# Designing a nanobody against CutA

The surface that the binder covers on CutA, a divalent-cation tolerance protein from Thermoplasmata, spans several strands, parts of the flanking helices and the nearby loops. It mixes aromatic, polar and charged side chains.

Target sequence: MGHIIVLCTGSEGEATRIAKTLVEEHFVACANVIDAESFFWWNGHVQEEKEKLLIMKTREDVWDNLRDRIKELHSYELPEIIAVPVKYGLEDYLRWIEDMVGEKWKS

Starting nanobody (VHH): EVQLVESGGGLVQPGGSLRLSCAASGGTISTFSVGWFRQAPGKEREFVAAIKPRNGVTAYADSVKGRFTISADNSKNTAYLQMNSLKPEDTAVYYCAKFEFKAPDDWGQGTLVTVSS

Backbone model:
Amino acid sequence: MGHIIVLCTGSEGEATRIAKTLVEEHFVACANVIDAESFFWWNGHVQEEKEKLLIMKTREDVWDNLRDRIKELHSYELPEIIAVPVKYGLEDYLRWIEDMVGEKWKS
Amino acid sequence: EVQLVESGGGLVQPGGSLRLSCAASGGTISTFSVGWFRQAPGKEREFVAAIKPRNGVTAYADSVKGRFTISADNSKNTAYLQMNSLKPEDTAVYYCAKFEFKAPDDWGQGTLVTVSS
Repeated sequence: MGHIIVLCTGSEGEATRIAKTLVEEHFVACANVIDAESFFWWNGHVQEEKEKLLIMKTREDVWDNLRDRIKELHSYELPEIIAVPVKYGLEDYLRWIEDMVGEKWKS
Repeated sequence: EVQLVESGGGLVQPGGSLRLSCAASGGTISTFSVGWFRQAPGKEREFVAAIKPRNGVTAYADSVKGRFTISADNSKNTAYLQMNSLKPEDTAVYYCAKFEFKAPDDWGQGTLVTVSS
């Protein structure tokens, strides 16, 4: 069973809503929301924006469904959604991630 | 290039209501997100609300949640910001912008909202 950390940025007003929704719907086991200052090239200029960063922990096999759900919930047409594999984790914590995620929770 | 024109600003008493409009031309609002931002004198521009008109998904800054409602009428190519329970700290020039990625662009020229007795 593979595990991933998924990173997504959003505005202040939506980050909490997206995080809560994804946990409630069992797409992710955990979602952290932290402050971020972002710098990036857009339309020929370096932009500076204040936003929130969501850090989510889930199973690798739900990636396609999670990506699509975030796109539905997100106010951006091109949301930042990337994933990093979890190489190591506390065994009981990784098992908890597996237990909290998936269609077995669908009511 | 999309062009956005704000309207509906004015003077209103505390506790009052006002509806701002953001009319788009040169593009169809159902193809991008529309954001409202505001800037008070001497302060940085701050995010107020955004909507994705394709599916109606919205986002709000904590300071306006429960008081402001963003909406869109795709047939009129226009987004709206309904502002209720207005406070003196809501006084600002309100801008709408195209909000397709992290950075807003294609800004309108702004509409002034003054909340004062």

Residues are numbered sequentially along each chain, not by an antibody scheme, and all edits are to the binder. Every structure and binding outcome here is a computer prediction, not a measurement.

## The CDR2 and CDR3 loops

Q: The starting design has no reliable pose, so its CDR2 residue R54 has no known partner. What does R54I do?

A: The edit is computed to be unfavorable and is dropped. The mutant has no reliable pose either, so contacts cannot explain the difference.

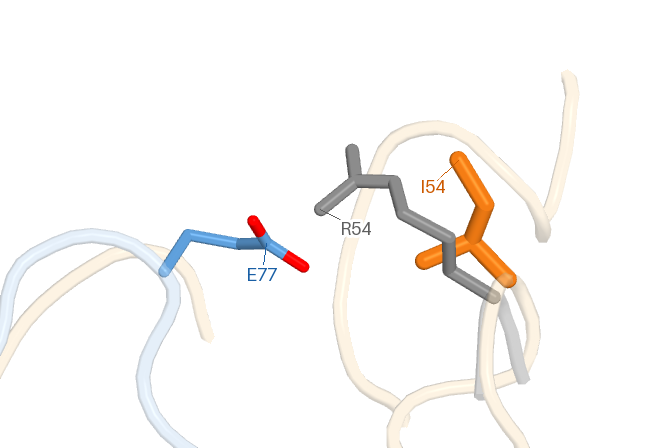
R54I near the target's E77, with the old side chain in gray, the new one in orange and target residues in blue, as in all close-ups. Each close-up shows one of several predicted models, with close polar atoms joined by dashes; a bond that most other predictions lack is treated as absent in the text.

Q: E100, in CDR3 of the starting design, likewise has no assignable contacts. How does E100Y fare?

A: The modelled interaction gets stronger, making this the best design so far. A pose emerges in which Y100 rests against the target's W42, E77 and L78 and forms backbone-to-backbone hydrogen bonds with E77 and L78. The ring probably suits the nonpolar W42 and L78, whereas glutamate would bring negative charge close to E77.

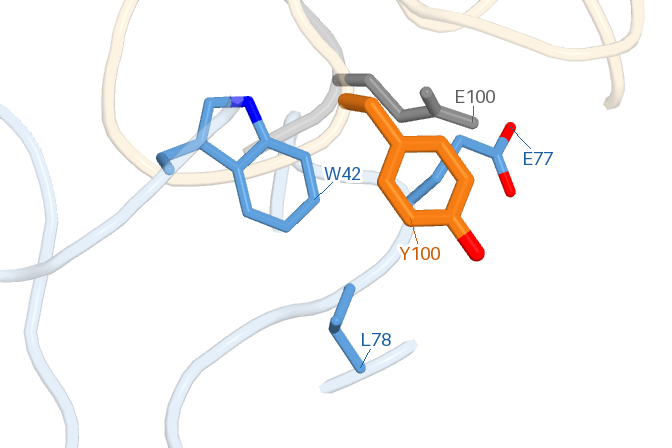
E100Y with the target's W42, E77 and L78.

Q: In the E100Y design, K52 of CDR2 hydrogen-bonds to the backbone of the target's K71 and H74 and lies against S75. What follows from K52I?

A: The modelled interaction gets much weaker, and K52 stays. The mutant lacks a dependable pose. Isoleucine's side chain cannot donate hydrogen bonds, which likely leaves the backbone carbonyls at this helix end without a partner.

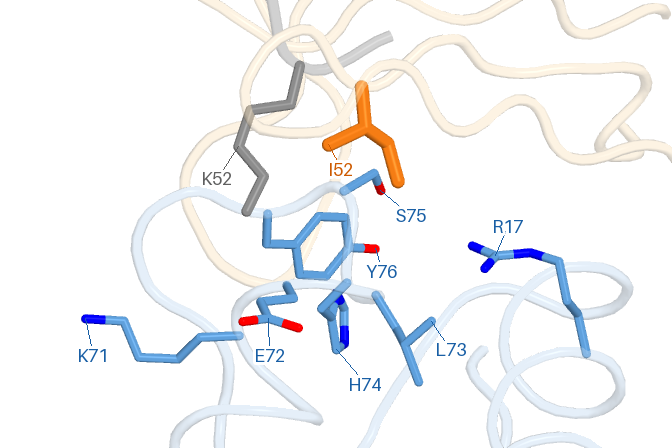
K52I with the target's R17 and the stretch from K71 to Y76.

Q: The binder's A103, in CDR3, touches the target's F40, Q47 and E49. What is the effect of A103G?

A: It is computed to be strongly unfavorable and is discarded. No trustworthy pose remains. Glycine removes the methyl group and adds flexibility, and either could unsettle the loop.

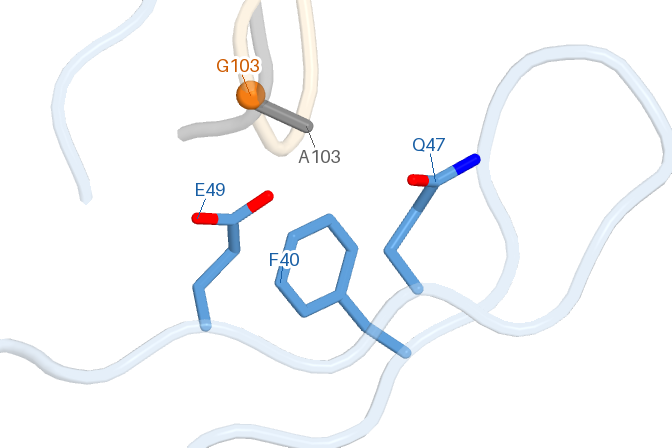
A103G, overlaid on the earlier design's pose, with the target's F40, Q47 and E49.

Q: The binder's K52 reaches the target's K71, H74 and S75, while its F99, in CDR3, leans on Y76. What happens with K52R + F99R?

A: The modelled interaction gets much stronger, and both edits join E100Y in the best design so far. R52 keeps the lysine's contacts and adds a salt bridge to the target's E77. R99 still leans on Y76 and also hydrogen-bonds to S11.

In the binder's framework, E44 gains a salt bridge to the target's K50, F47 meets S11 and D62 meets E12, while V57 in CDR2 leaves the target's L73. Arginine's reach and hydrogen-bonding tip plausibly help at both sites, but neither edit is tested alone, so the credit cannot be divided.

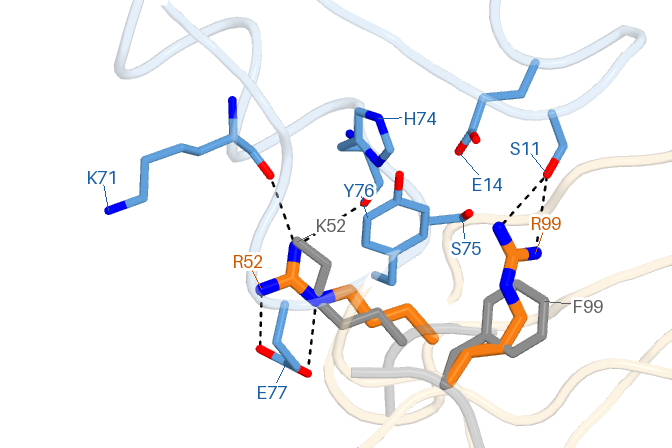
K52R + F99R with target residues including S11, K71, H74, Y76 and E77.

Q: A59, in the binder's CDR2, sits against the target's E14. How does the design respond to A59Y?

A: This edit is computed to be highly unfavorable, so alanine remains. Y59 contacts the target's R17, L73, H74 and S75 and hydrogen-bonds to the H74 backbone. The binder's R52 gains a hydrogen bond to the Y76 backbone, R99 gains one to S75, and A103 touches E49.

However, the binder's F47 and D62 lose the target's S11 and E12, and T58 loses its backbone hydrogen bond to R17. The bulky ring seems to shift the binder off this edge of the site, at a cost the new contacts do not repay.

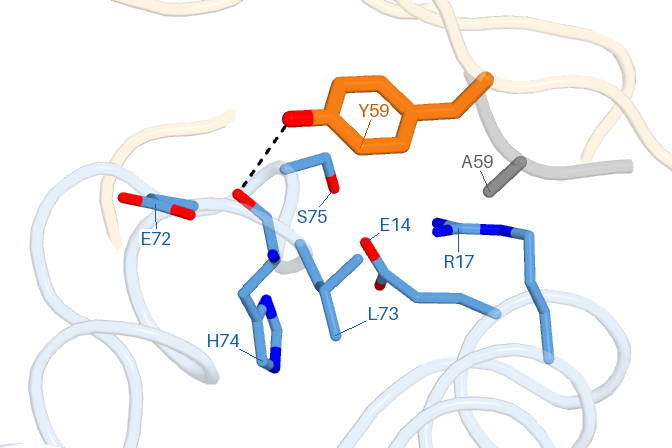
A59Y with the target's E14, R17 and E72 to S75.

## The aromatic patch and its neighbors

Q: In the best design so far, the binder's A103 touches the target's F40, W42 and Q47. What comes of A103F?

A: The modelled interaction gets weaker, and the edit is left behind. F103 keeps those partners and adds E49, and the binder's Y60 gains a backbone hydrogen bond with the target's G13. These contacts do not explain the decline. Since glycine also does worse, the spot may simply be sized for a methyl group.

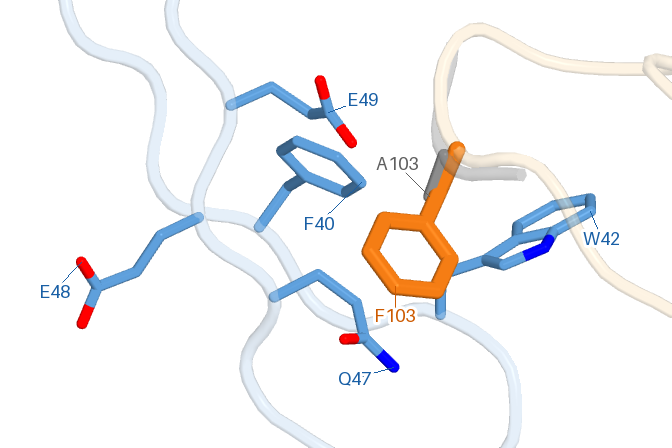
A103F with the target's F40, W42 and Q47 to E49.

Q: The binder's Y100 lies on the target's W42, E77 and L78, pairing its backbone with the last two. What does Y100G do?

A: It is computed to be very unfavorable, so Y100 is retained. The pose becomes uncertain. Glycine could in principle make the same backbone bonds, which suggests that they need a side chain to provide packing or steady the loop.

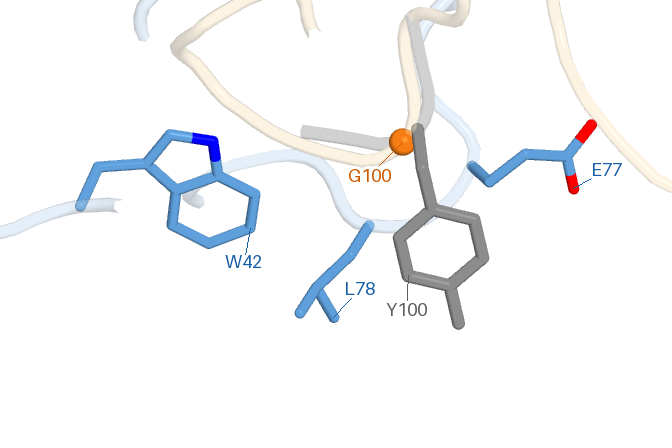
Y100G with the target's W42, E77 and L78.

Q: F101, in the binder's CDR3, nestles against the target's F40, W42 and L78. How does F101V compare?

A: The modelled interaction gets weaker, and F101 stays. V101 reaches W42 and L78 but not F40. The binder's Y100 also loses W42, while V57 regains L73. Valine is nonpolar but probably too short to span this patch.

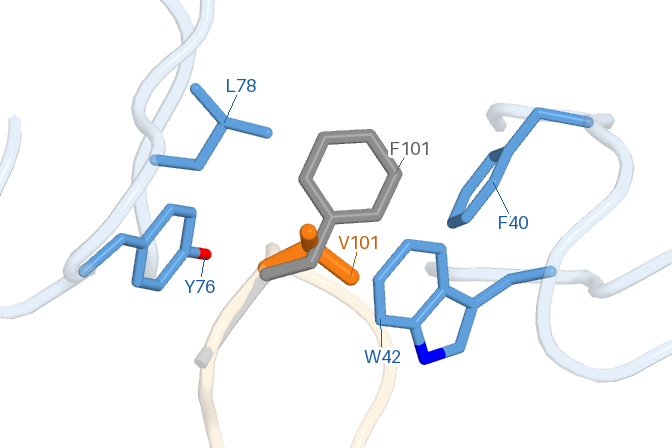
F101V with the target's F40, W42, Y76 and L78.

Q: Along with Y100 on the target's W42, E77 and L78, CDR3 carries D105, which hydrogen-bonds to W42 and N43. What is the result of Y100R + D105Y?

A: The pair is computed to be strongly unfavorable, and neither edit is kept. The mutant cannot be placed with confidence. Losing the ring at 100, the carboxylate at 105 or both could be responsible.

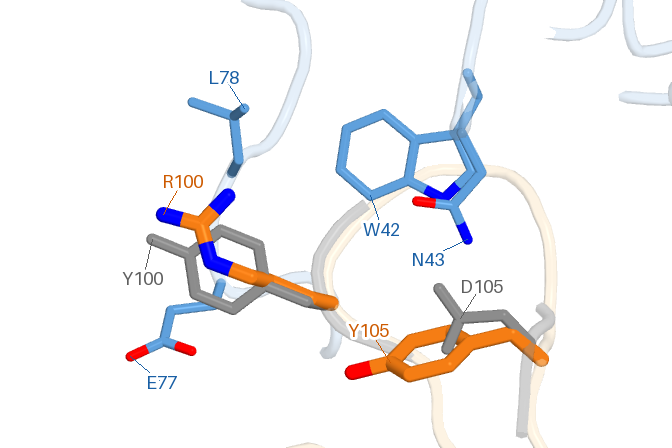
Y100R + D105Y with the target's W42, N43, E77 and L78.

Q: The binder's R52 hydrogen-bonds to the backbone of the target's K71 and H74, touches S75 and forms a salt bridge with E77. How does R52Y turn out?

A: The modelled interaction gets far weaker, so arginine stays. Y52 lies along S75, Y76 and E77 without the backbone hydrogen bonds or the salt bridge. The binder's N55 gains a hydrogen bond to the target's E72 backbone and V57 touches L73, but this does not compensate. Together with K52I, the result points to a need for a long, positively charged donor.

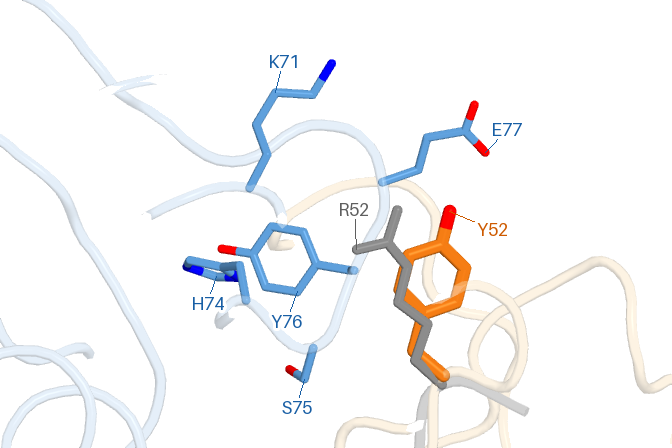
R52Y with the target's K71 and H74 to E77.

Q: K102, in the binder's CDR3, hydrogen-bonds to the target's T9, packs against F40, E51 and Y76, and forms salt bridges with E51 and E80. What does K102R change?

A: The edit is computed to be favorable and becomes part of the best design so far. R102 keeps the packing and salt bridges, and its hydrogen bond goes to S38 instead of T9. The binder's Y100 loses touch with W42. The contacts change little, but arginine's broad, flat charged group may fit better among these glutamates and rings.

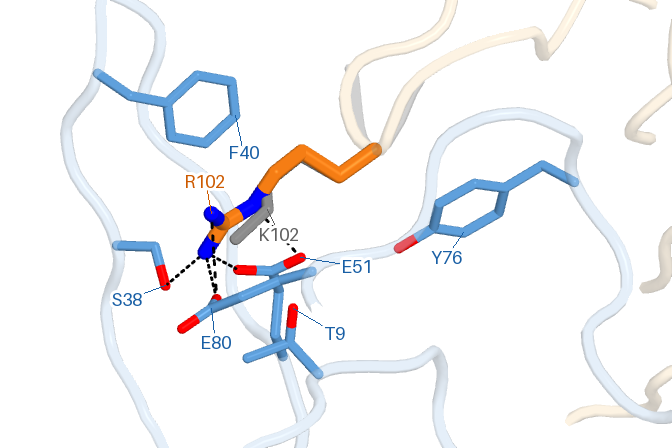
K102R with the target's T9, S38, F40, E51, Y76 and E80.

Q: With R102 in place, the binder's F101 still contacts the target's F40, W42 and L78. What is the effect of F101W?

A: The modelled interaction gets weaker, and the edit is not adopted. W101 has the same partners, but the binder's A103 loses Q47, and D105 loses its hydrogen bonds to W42 and N43. The larger ring probably displaces the adjoining part of CDR3.

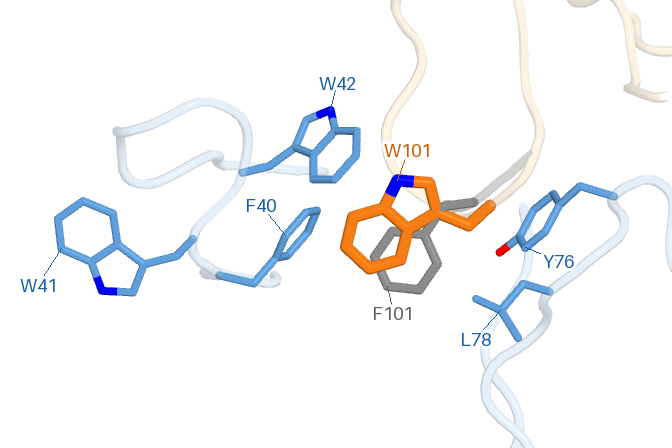
F101W with the target's F40 to W42, Y76 and L78.

Q: The binder's S33, in CDR1, hydrogen-bonds to the target's S75 backbone and touches Y76, while F101 covers F40, W42 and L78. What happens with S33T + F101L?

A: Together they are computed to be highly unfavorable, and both are dropped. T33 keeps the hydrogen bond but loses Y76, L101 keeps W42 and L78 but misses F40, and the binder's R52 no longer packs against E77. Leucine may fall short as valine does, although the threonine could also contribute.

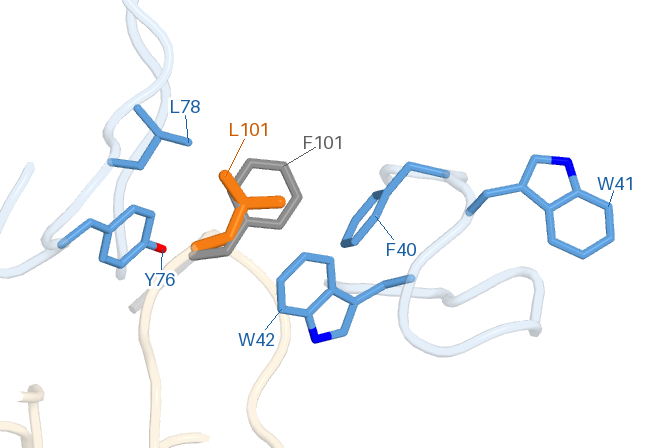
F101L, one edit of the pair, with the target's F40 to W42, Y76 and L78.

## Along CDR2

Q: The binder's P53 makes no lasting contact with the target. How does P53L fare?

A: The modelled interaction is essentially unchanged, and the best design so far keeps proline. L53 finds no steady partner either, though the binder's Y100 regains W42. The position probably tolerates the swap because it lies outside the contact surface.

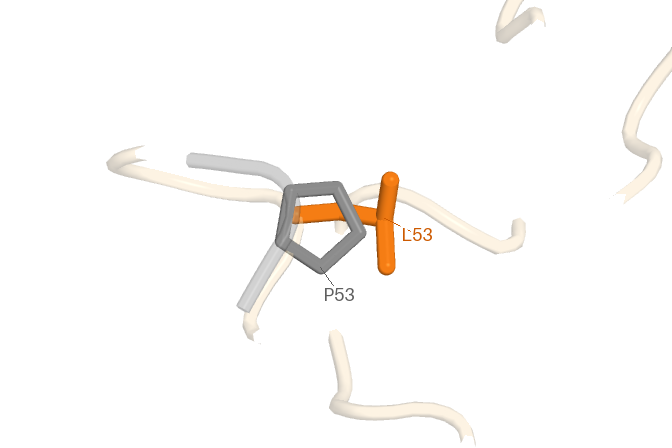
P53L, with no target residue near enough to be drawn.

Q: The binder's V57 rests on the target's S75. What follows from V57G?

A: The modelled interaction gets much weaker, so valine is kept. G57 makes no steady contact. The binder's Y100 regains W42, but R52 stops packing against the target's E77, and R54 loses a salt bridge to that same glutamate. Valine likely braces CDR2 so that these arginines are well placed.

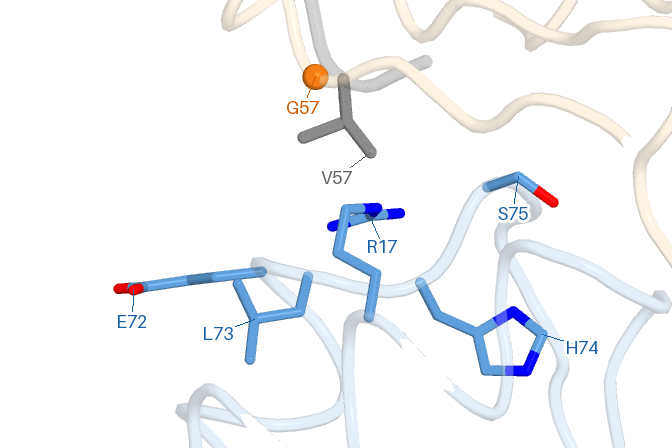
V57G with the target's R17 and E72 to S75.

Q: The binder's A59 still sits against the target's E14. What does A59K do?

A: It is computed to be very unfavorable and is discarded. No convincing pose is found. Although lysine might pair with E14, this result and A59Y both suggest too little room for a large side chain, and the target's nearby R17 could also repel it.

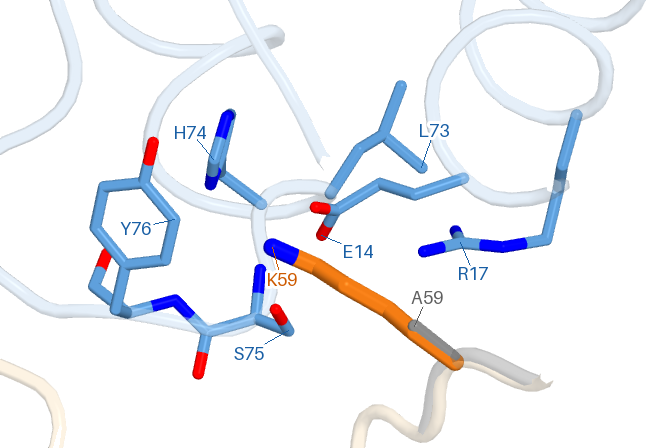
A59K, overlaid on the earlier design's pose, with the target's E14, R17 and L73 to Y76.

## The whole interface

The best design overall carries K52R + F99R + E100Y + K102R. Its predicted binding is far stronger than that of the start, and its modelled interface is moderately confident.

Final sequence: EVQLVESGGGLVQPGGSLRLSCAASGGTISTFSVGWFRQAPGKEREFVAAIRPRNGVTAYADSVKGRFTISADNSKNTAYLQMNSLKPEDTAVYYCAKRYFRAPDDWGQGTLVTVSS

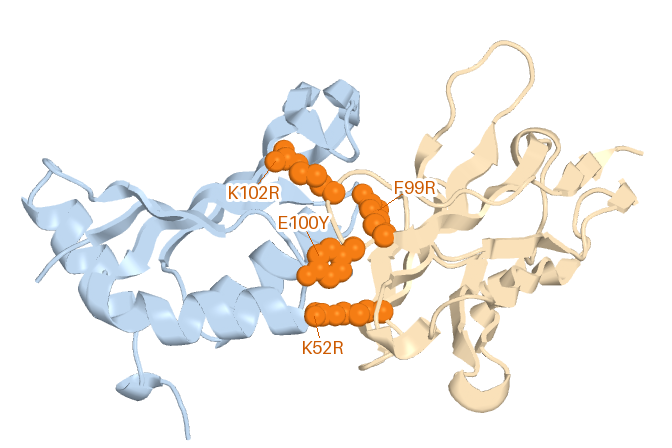
The final complex, with the target in pale blue, the binder in pale orange and the side chains that differ from the start as orange spheres.

The predictions favor long, positively charged side chains facing the target's acidic groups and exposed backbone. The binder's R52 serves the K71 and H74 backbone and, with R54, pairs with E77, while R102 meets E51 and E80. R99, introduced only alongside R52, links the target's S11 and Y76.

Around the target's F40, W42 and L78, the predictions favor closely sized nonpolar side chains: phenylalanine at binder position 101 and alanine at 103. Beside them, tyrosine at 100 pairs its backbone with the target's E77 and L78. The binder's S33 and D105 supply hydrogen bonds, though neither is tested alone. Valine suits 57, and 59 appears to need a small residue.

The changes to avoid, according to the predictions, are uncharged replacements at 52 or 54, glycine at 57, 100 or 103, bulk at 59 or 103, and side chains smaller or larger than phenylalanine at 101. Extra contacts are not enough in themselves, especially when they displace existing ones.